# Fitting a nanobody to a charged patch of helices and loops

How does a protein get a grip on a surface that water already suits so well? The site in question mixes acidic and basic side chains with small alanines and a few polar groups. A binder has to make up for the water it displaces from them, while finding its way among charges of both signs.

Our target is a transcriptional regulator with an XRE-family helix-turn-helix domain, from Actinomycetes, and our binder is a nanobody. Every structure and binding effect described here is computed, not measured.

The target sequence is: MPKLTLVPRTPRPPARPAPLLRDAVGAVLRAERSAQHRTLADVADAARVSLPHLSEVERGRKEPSSEVLAAICTALDLTLADLLRRTASHVAETTTAPAAPRTAPRVSLSLAA

The starting nanobody is: QVQLVESGGGLVQAGGSLRLSCAASGFDFEEYSMYWYRQAPGKEREWVAAIMRLNLTTRYADSVKGRFTISRDNAKNTVYLQMNSLKPEDTAVYYCNVRNSGYPIGGESYWGQGTQVTVSA

The two are predicted to dock like this:
Amino acid sequence: MPKLTLVPRTPRPPARPAPLLRDAVGAVLRAERSAQHRTLADVADAARVSLPHLSEVERGRKEPSSEVLAAICTALDLTLADLLRRTASHVAETTTAPAAPRTAPRVSLSLAA
Amino acid sequence: QVQLVESGGGLVQAGGSLRLSCAASGFDFEEYSMYWYRQAPGKEREWVAAIMRLNLTTRYADSVKGRFTISRDNAKNTVYLQMNSLKPEDTAVYYCNVRNSGYPIGGESYWGQGTQVTVSA
């Protein structure tokens, strides 16, 4: 039999597909929890969700209901607008660029837009 | 431009108290959570305390719980760290910190210059 497995299709340029919404939301929630120096247990208790459920949400393995998402955001002191903005930024970062070569060194203390 | 200026450090005997201040300017202060970190000689910078922007919830590292209190005054654009029952192990440069909420794309941490706290035995 010929070597069908070697050339299944014309190779395409590398592309980074957009993550699933649950992947992006989970990453944003995990990053915020870590930035707040909180454990899964602390946030799960505050949000009144089980620790395994919060873990699955953060890892993008479960789509949280709107109620569960709202509870997690409240526990993390996030508004819905904060979550959506950060999720959009995360999606843009993961679909448009490889890992940036590096952020610019911090030498200035400006947050001006 | 963002500026964070810490003050209130000094030399104090063990068991004593100090109150650190961090005056902030160049951004909409009340829209950001504020943090204190410290760095002892030869050690990595470590988180000490946080105060959240919306609900003003406070959180502390285990090593300072019950002894340190973070607070903020949005009218004065200032965050405070009240340090009680100080120990020699608390000796460090203390830094105020704000994190840009647009992380990671627009996000960076901004730091003050730090204020030295020295606790003698």
């Amino acid at each position: 039999m010929p070597k069908l497995t070697l050339v299944p299709r014309t190779p395409r340029p590398p592309a980074r597909p957009a993550p699933l919404l649950r992947d992006a939301v989970g990453a944003v929630l995990r990053a915020e929890r870590s930035a707040q120096h909180r454990t899964l247990a602390d946030v799960a208790d505050a949000a009144r969700v089980s620790l395994p459920h919060l873990s699955e949400v953060e890892r993008g393995r479960k789509e949280p209901s709107s109620e569960v998402l709202a509870a997690i955001c409240t526990a993390l002191d996030l508004t819905l607008a904060d979550l959506l903005r950060r999720t959009a930024s995360h999606v843009a970062e993961t679909t448009t660029a490889p890992a940036a070569p590096r952020t610019a060194p911090r030498v200035s203390l400006s947050l001006a837009a | 431009q963002v500026q964070l200026v810490e003050s209130g450090g000094g030399l104090v005997q063990a068991g004593g108290s100090l109150r650190l201040s961090c005056a902030a300017s160049g951004f909409d202060f009340e829209e950001y959570s504020m943090y204190w970190y410290r760095q002892a000689p030869g050690k990595e910078r470590e988180w000490v305390a946080a105060i959240m922007r919306l609900n003003l919830t406070t959180r502390y590292a285990d090593s300072v719980k019950g002894r340190f209190t973070i607070s903020r005054d949005n009218a004065k654009n200032t965050v405070y760290l009240q340090m009680n029952s100080l120990k020699p192990e608390d000796t460090a440069v203390y830094y105020c910190n704000v994190r840009n909420s647009g992380y990671p794309i627009g996000g960076e941490s901004y730091w003050g210059q730090g204020t030295q706290v020295t606790v003698s035995a």

Residues are numbered sequentially along each chain, without an antibody numbering scheme. The starting nanobody cannot be placed reliably on the target, and each new design is made from, and compared with, the best design so far.

## 1. R59K

We begin in the binder's CDR2 loop with R59K, which gives a poorer predicted binder. Lysine keeps the positive charge but lacks arginine's broad, hydrogen-bonding guanidinium group. Neither version has a dependable pose, so we cannot point to a lost contact.

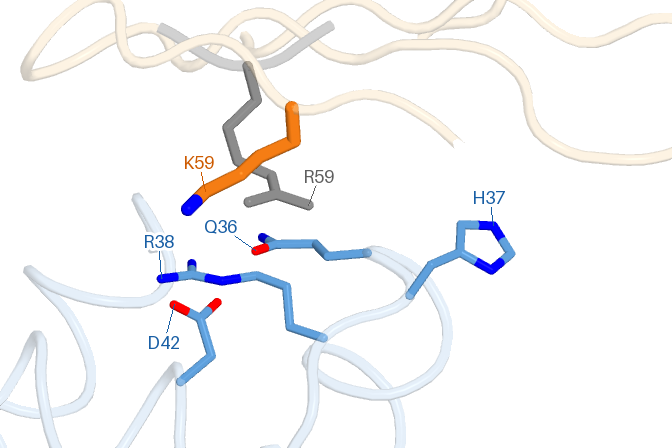
R59K is shown with the old side chain in gray, the new one in orange, and target Q36, H37, R38 and D42 in blue. The close-ups each come from a single predicted structure, whose polar contacts are dashed; a bond that most other predictions lack is treated as absent in the text.

## 2. R59K and Y110V

Pair R59K with Y110V in CDR3, and the design is again expected to be a weaker binder than the start. Trading an aromatic ring for a small branched side chain does not rescue the lysine change, and the placement remains uncertain.

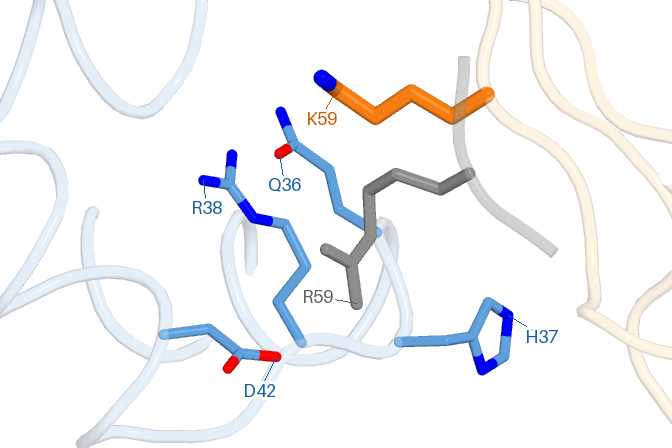
R59K appears with target Q36, H37, R38 and D42.

## 3. N55G and P104A

N55G in CDR2 and P104A in CDR3 together make a poorer predicted binder. Adding glycine and removing proline can both loosen a loop, but we have no trustworthy contacts and cannot divide the blame.

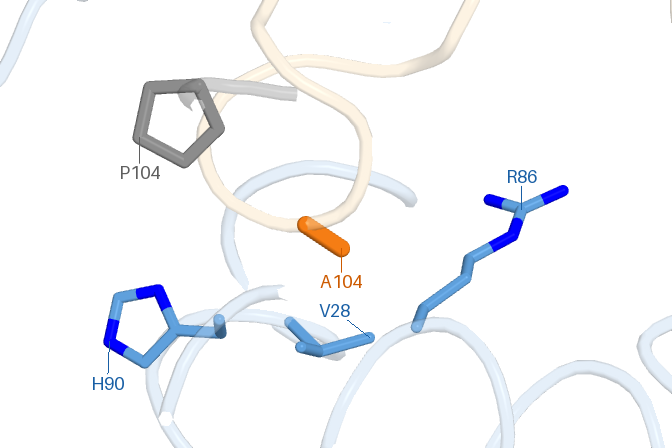
P104A is drawn with target V28, R86 and H90, the old binder laid onto the new pose.

## 4. R59D and R99K

With R59D in CDR2 and R99K in CDR3, we expect a weaker binder. One change reverses a charge, while the other keeps the charge and alters its shape. Either could be responsible, and there is no settled pose to consult.

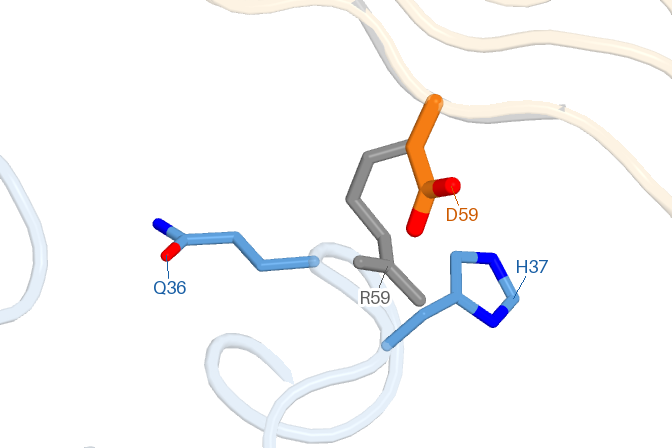
R59D is seen with target Q36 and H37, the old binder superimposed on the new pose.

## 5. Y35S

Y35S, in CDR1, leaves predicted binding about where it was. The tyrosine's placement is uncertain, and the much smaller serine finds no consistent partner on the target. The change is not carried forward.

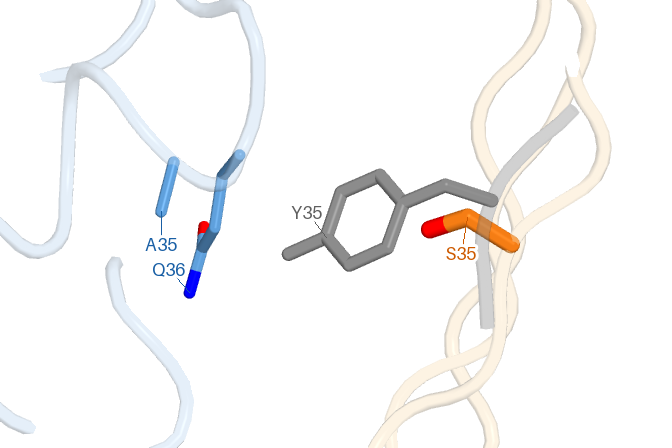
Y35S is shown alongside target A35 and Q36.

## 6. L54G

The CDR2 change L54G yields a poorer predicted binder. Glycine removes a hydrophobic side chain and frees the backbone. Either might be costly, although the modelled complex is too uncertain to tell us.

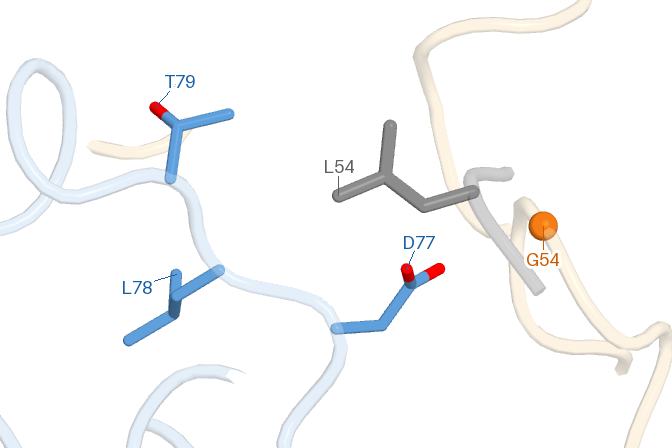
L54G appears with target D77, L78 and T79.

## 7. R53D

Next door, R53D is expected to make a weaker binder. A long positive side chain becomes a short negative one, so charge or reach may matter here, but no reliable contacts support either reading.

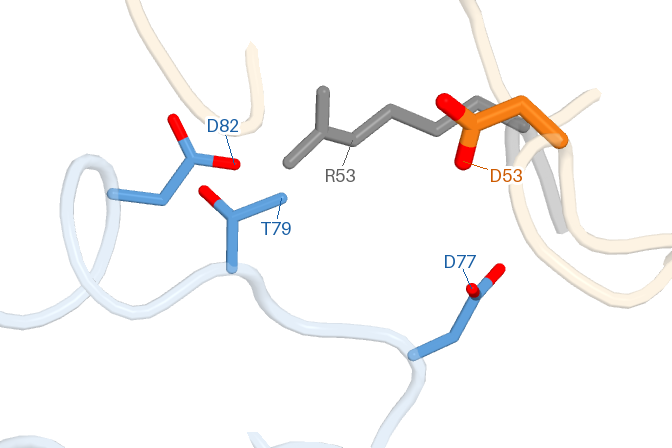
R53D is drawn with target D77, T79 and D82.

## 8. R53N and L54I

Changing both neighbours, with R53N and L54I, produces a poorer predicted binder. These are gentler substitutions, a neutral amide and an isomer of leucine. The pose is still unresolved, and their effects cannot be separated.

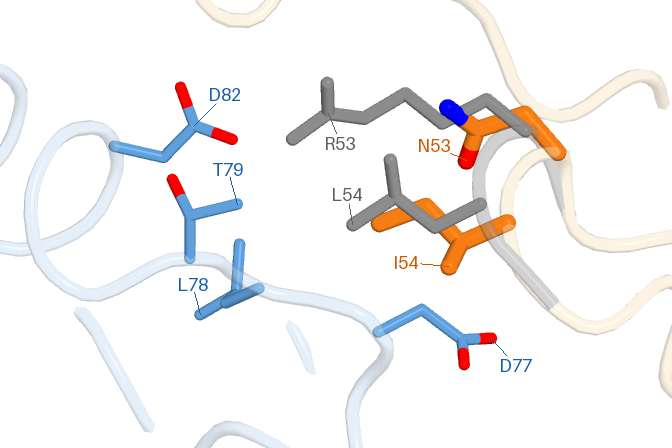
R53N and L54I are shown with target D77, L78, T79 and D82.

## 9. R59A

R59A is expected to be a weaker binder. Cutting this CDR2 side chain back to a methyl group removes both charge and reach. Since lysine also falls short, the starting design may prefer something about arginine beyond its charge, though we lack dependable contacts to say what.

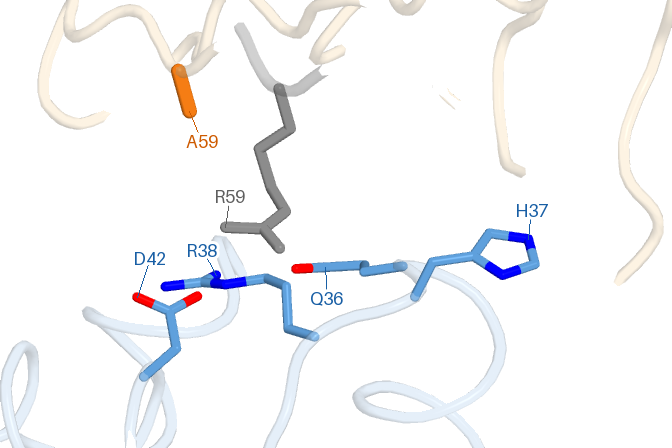
R59A is seen with target Q36, H37, R38 and D42.

## 10. I105T

Over in CDR3, I105T gives a poorer predicted binder. Threonine keeps isoleucine's branching but is smaller and more polar. A nonpolar residue may suit this position, an inference from chemistry alone while the pose is in doubt.

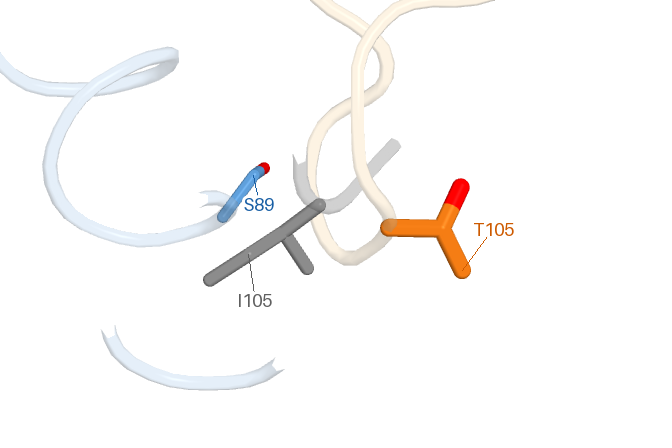
I105T appears with target S89, the old binder laid onto the new pose.

## 11. I105R and S109T

From I105R and S109T, both in CDR3, we expect a weaker binder. Position 105 again loses its nonpolar character, but the extra methyl at 109 could also contribute, and no firm contacts decide the matter. The starting nanobody remains the best design so far.

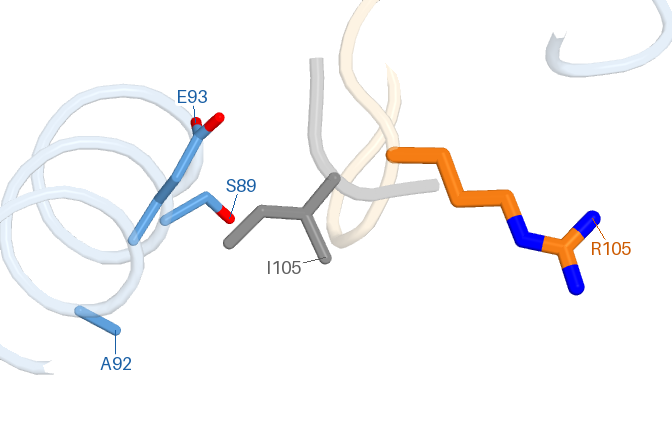
I105R is drawn with target S89, A92 and E93.

## 12. G102A

G102A, in CDR3, makes a better predicted binder. The glycine version has no reliable placement, and the alanine makes no persistent contact with the target, so contacts do not explain the gain. Alanine permits fewer backbone conformations and may help organize the loop. We carry G102A forward.

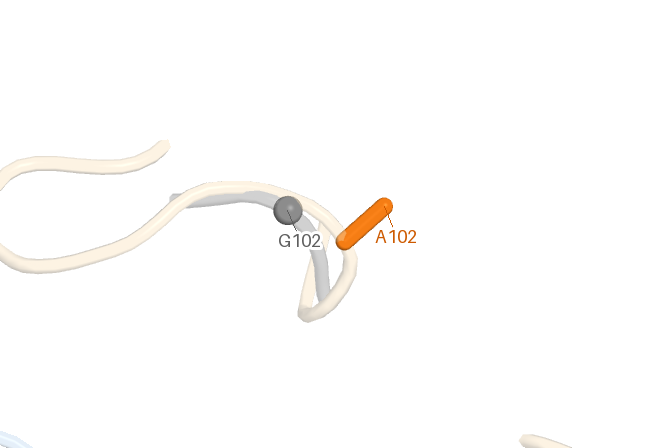
G102A is shown with no target residue close enough to draw.

## 13. S101P and I105P

Two CDR3 prolines, S101P and I105P, give a far better predicted binder. At binder position 101, proline keeps the backbone hydrogen bond that serine makes to target R86. At 105, isoleucine lies against target A27, V28, A31 and H90, whereas proline rests on A31 and A35.

The whole binder also shifts. Its R99 no longer touches target A35, its P104 leaves target R86, and its R53 is no longer close to that same positive R86. A stiffer loop and relief of charge repulsion are both plausible reasons for the gain, but this design alone cannot credit either proline. Both join G102A in the best design so far.

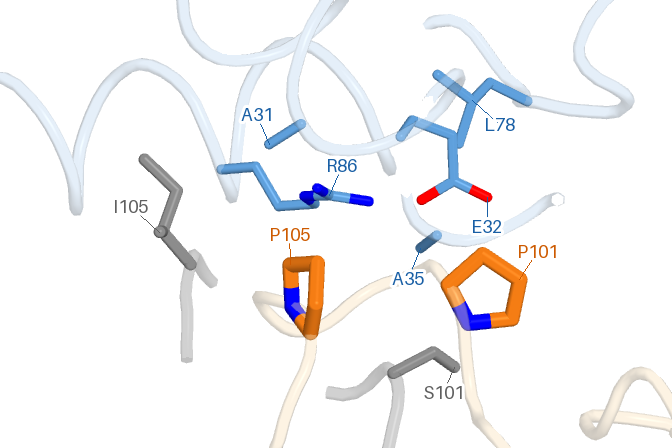
I105P and S101P appear with target A31, E32, A35, L78 and R86, the old binder superimposed on the new pose.

## 14. M34A

With M34A in CDR1, the design is expected to be a stronger binder. Neither methionine nor alanine consistently touches the target, so the contacts offer no explanation. This position usually faces into the nanobody's core, where a smaller residue might let the loops settle differently. We keep M34A alongside the three CDR3 changes.

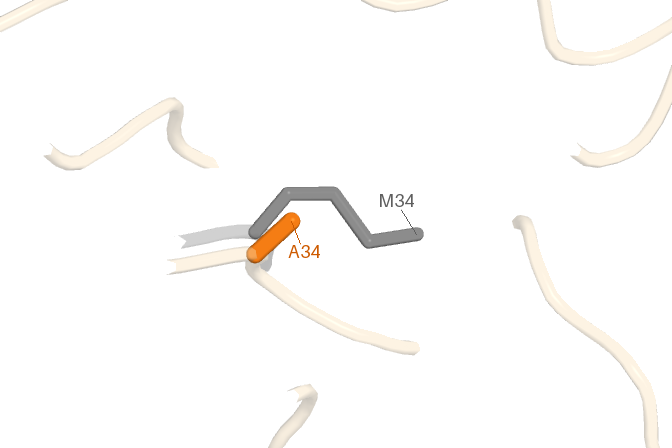
M34A is shown with no target residue near enough to include.

## 15. R59S

R59S is neither a better nor a poorer predicted binder. In the best design so far, binder R59 hydrogen-bonds to the backbone of target Q36 and H37, forms a salt bridge with D42, and leans against the positively charged R38. Serine merely grazes Q36, while binder N55 gains a hydrogen bond to the backbone of target T74.

That new bond and the removal of repulsion may offset what is lost. Replacing R59 is costly in the starting nanobody, so this tolerance may depend on the surrounding sequence or on serine itself. We retain arginine.

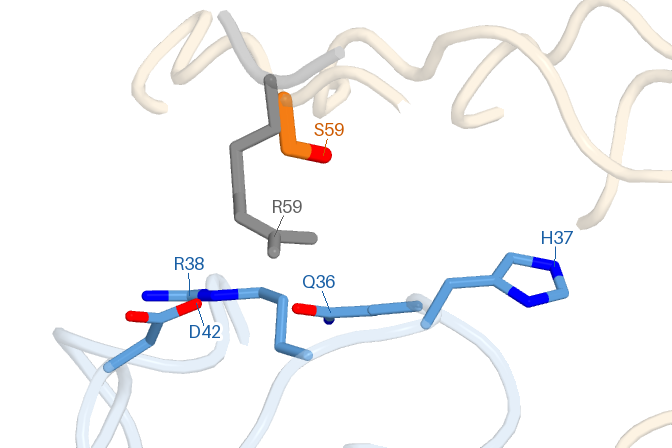
R59S is drawn with target Q36, H37, R38 and D42.

## 16. P105I

Restoring isoleucine with P105I leaves predicted binding essentially level. Proline touches target A31 and A35, isoleucine only A31, and binder R59 loses its hydrogen bond to the backbone of target Q36.

Either nonpolar residue seems adequate against this alanine surface. Since undoing one proline makes so little difference, S101P probably accounts for much of the gain in design 13, with the caveat that M34A is now present too. P105 stays.

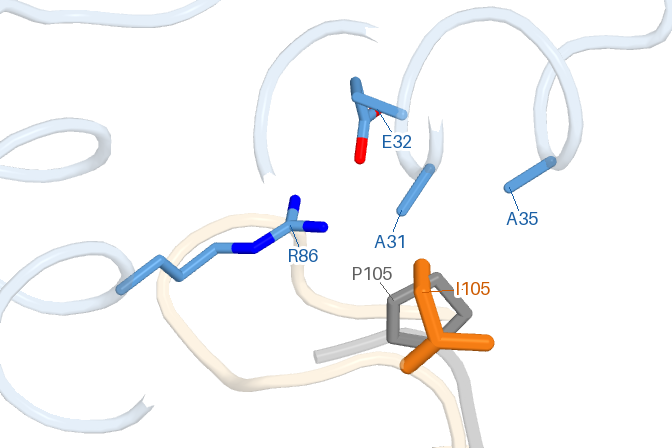
P105I appears with target A31, E32, A35 and R86.

## 17. N55Q

Lengthening a CDR2 amide with N55Q gives a comparable predicted binder. Both residues hydrogen-bond to target D77 through backbone and side chain. Glutamine gives up asparagine's close packing against D77 and reaches the backbone of target T74 with another hydrogen bond. It looks like an even trade, and we keep N55.

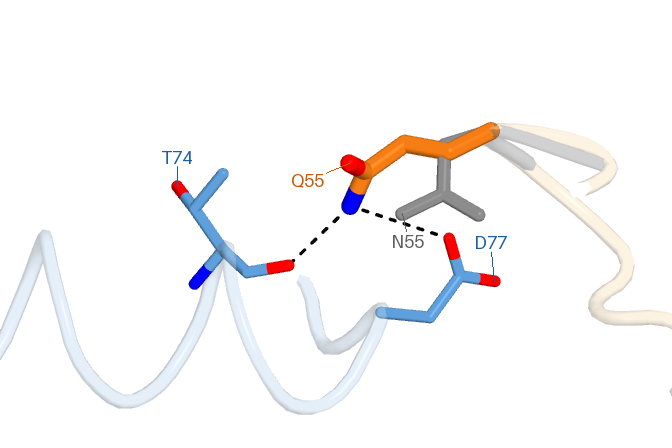
N55Q is seen with target T74 and D77, the old binder laid onto the new pose.

## 18. A102D

A102D, in CDR3, is expected to be a far weaker binder. In the current pose, alanine rests against target R85. Aspartate forms a salt bridge with that arginine, but also presses against the negatively charged target D82.

Repulsion, together with the cost of stripping water from a carboxylate, probably outweighs the new attraction. When you consider a salt bridge, look at the partner's neighbours too. Alanine stays.

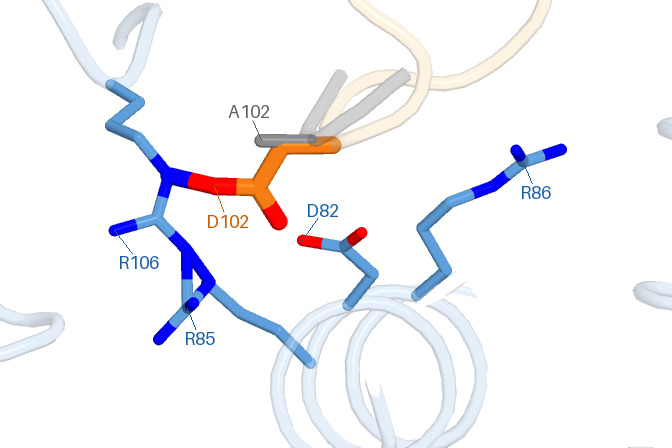
A102D is drawn with target D82, R85, R86 and R106, the old binder superimposed on the new pose.

## 19. L54E

In CDR2, L54E makes a far poorer predicted binder. Leucine lies against target D77 and forms a backbone hydrogen bond to it. Glutamate keeps that bond but replaces the packing with a negative charge beside the aspartate.

The damage spreads: binder N55 loses a hydrogen bond to D77, and binder R59 loses its bonds to the backbone of target Q36 and H37. Repulsion plausibly unsettles the loop. Glycine's earlier result suggests that leucine's bulk may be useful as well, and we keep L54.

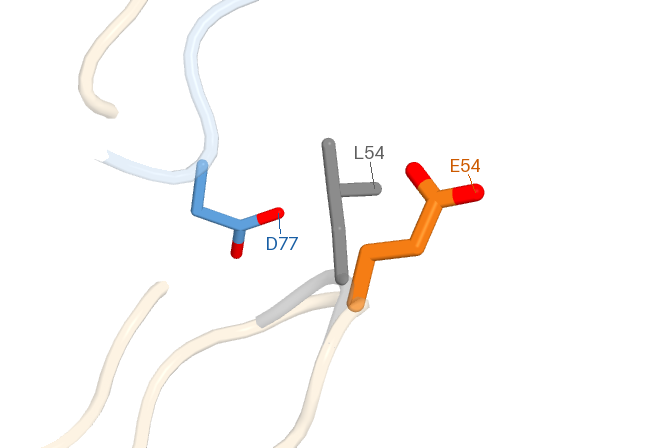
L54E appears with target D77, the old binder laid onto the new pose.

## What this target wants from a binder

The best design overall is design 14, carrying M34A, S101P, G102A and I105P. It is a far better predicted binder than the start, and its interface is modelled with confidence.

Its sequence is: QVQLVESGGGLVQAGGSLRLSCAASGFDFEEYSAYWYRQAPGKEREWVAAIMRLNLTTRYADSVKGRFTISRDNAKNTVYLQMNSLKPEDTAVYYCNVRNPAYPPGGESYWGQGTQVTVSA

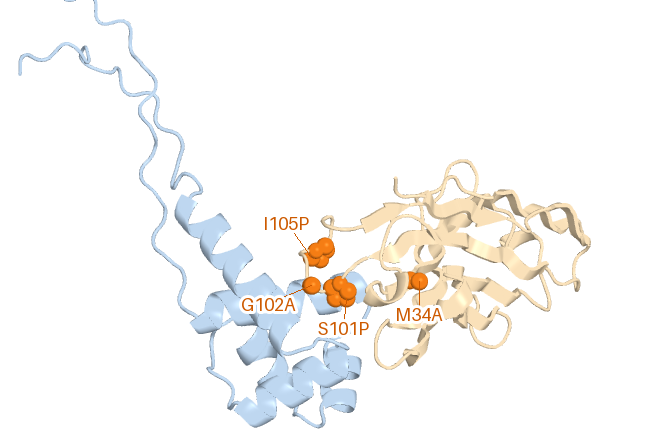
The whole final complex shows the target in pale blue, the binder in pale orange, and side chains that differ from the start as orange spheres.

The predictions favor a CDR2 that holds target D77 through backbone hydrogen bonds from binder R53, L54 and N55, with M52 lying against target Q36 and D77. They favor arginine at 53, which pairs with target D82, leucine at 54, and an amide of either length at 55. Binder R59 links to target Q36, H37 and D42, although serine does about as well in this setting.

Nearby, the binder's aromatic Y35, Y37 and W47 gather around target H37, and binder R99 pairs with target E32. These contacts belong to the modelled interface, but the designs do not establish that each is needed.

In CDR3, the predictions favor restrained, nonpolar residues: proline at 101, with its backbone bonded to target R86, alanine at 102 against target R85, and proline or isoleucine at 105 against target A31. Away from the contact surface, they prefer alanine to methionine at binder position 34.

What they disfavor most is negative charge at binder positions 54 and 102, beside target D77 and D82, even when a salt bridge comes with it. On this surface, the predicted advantage goes to loops that seem to hold their shape and that keep acidic side chains away from the target's own.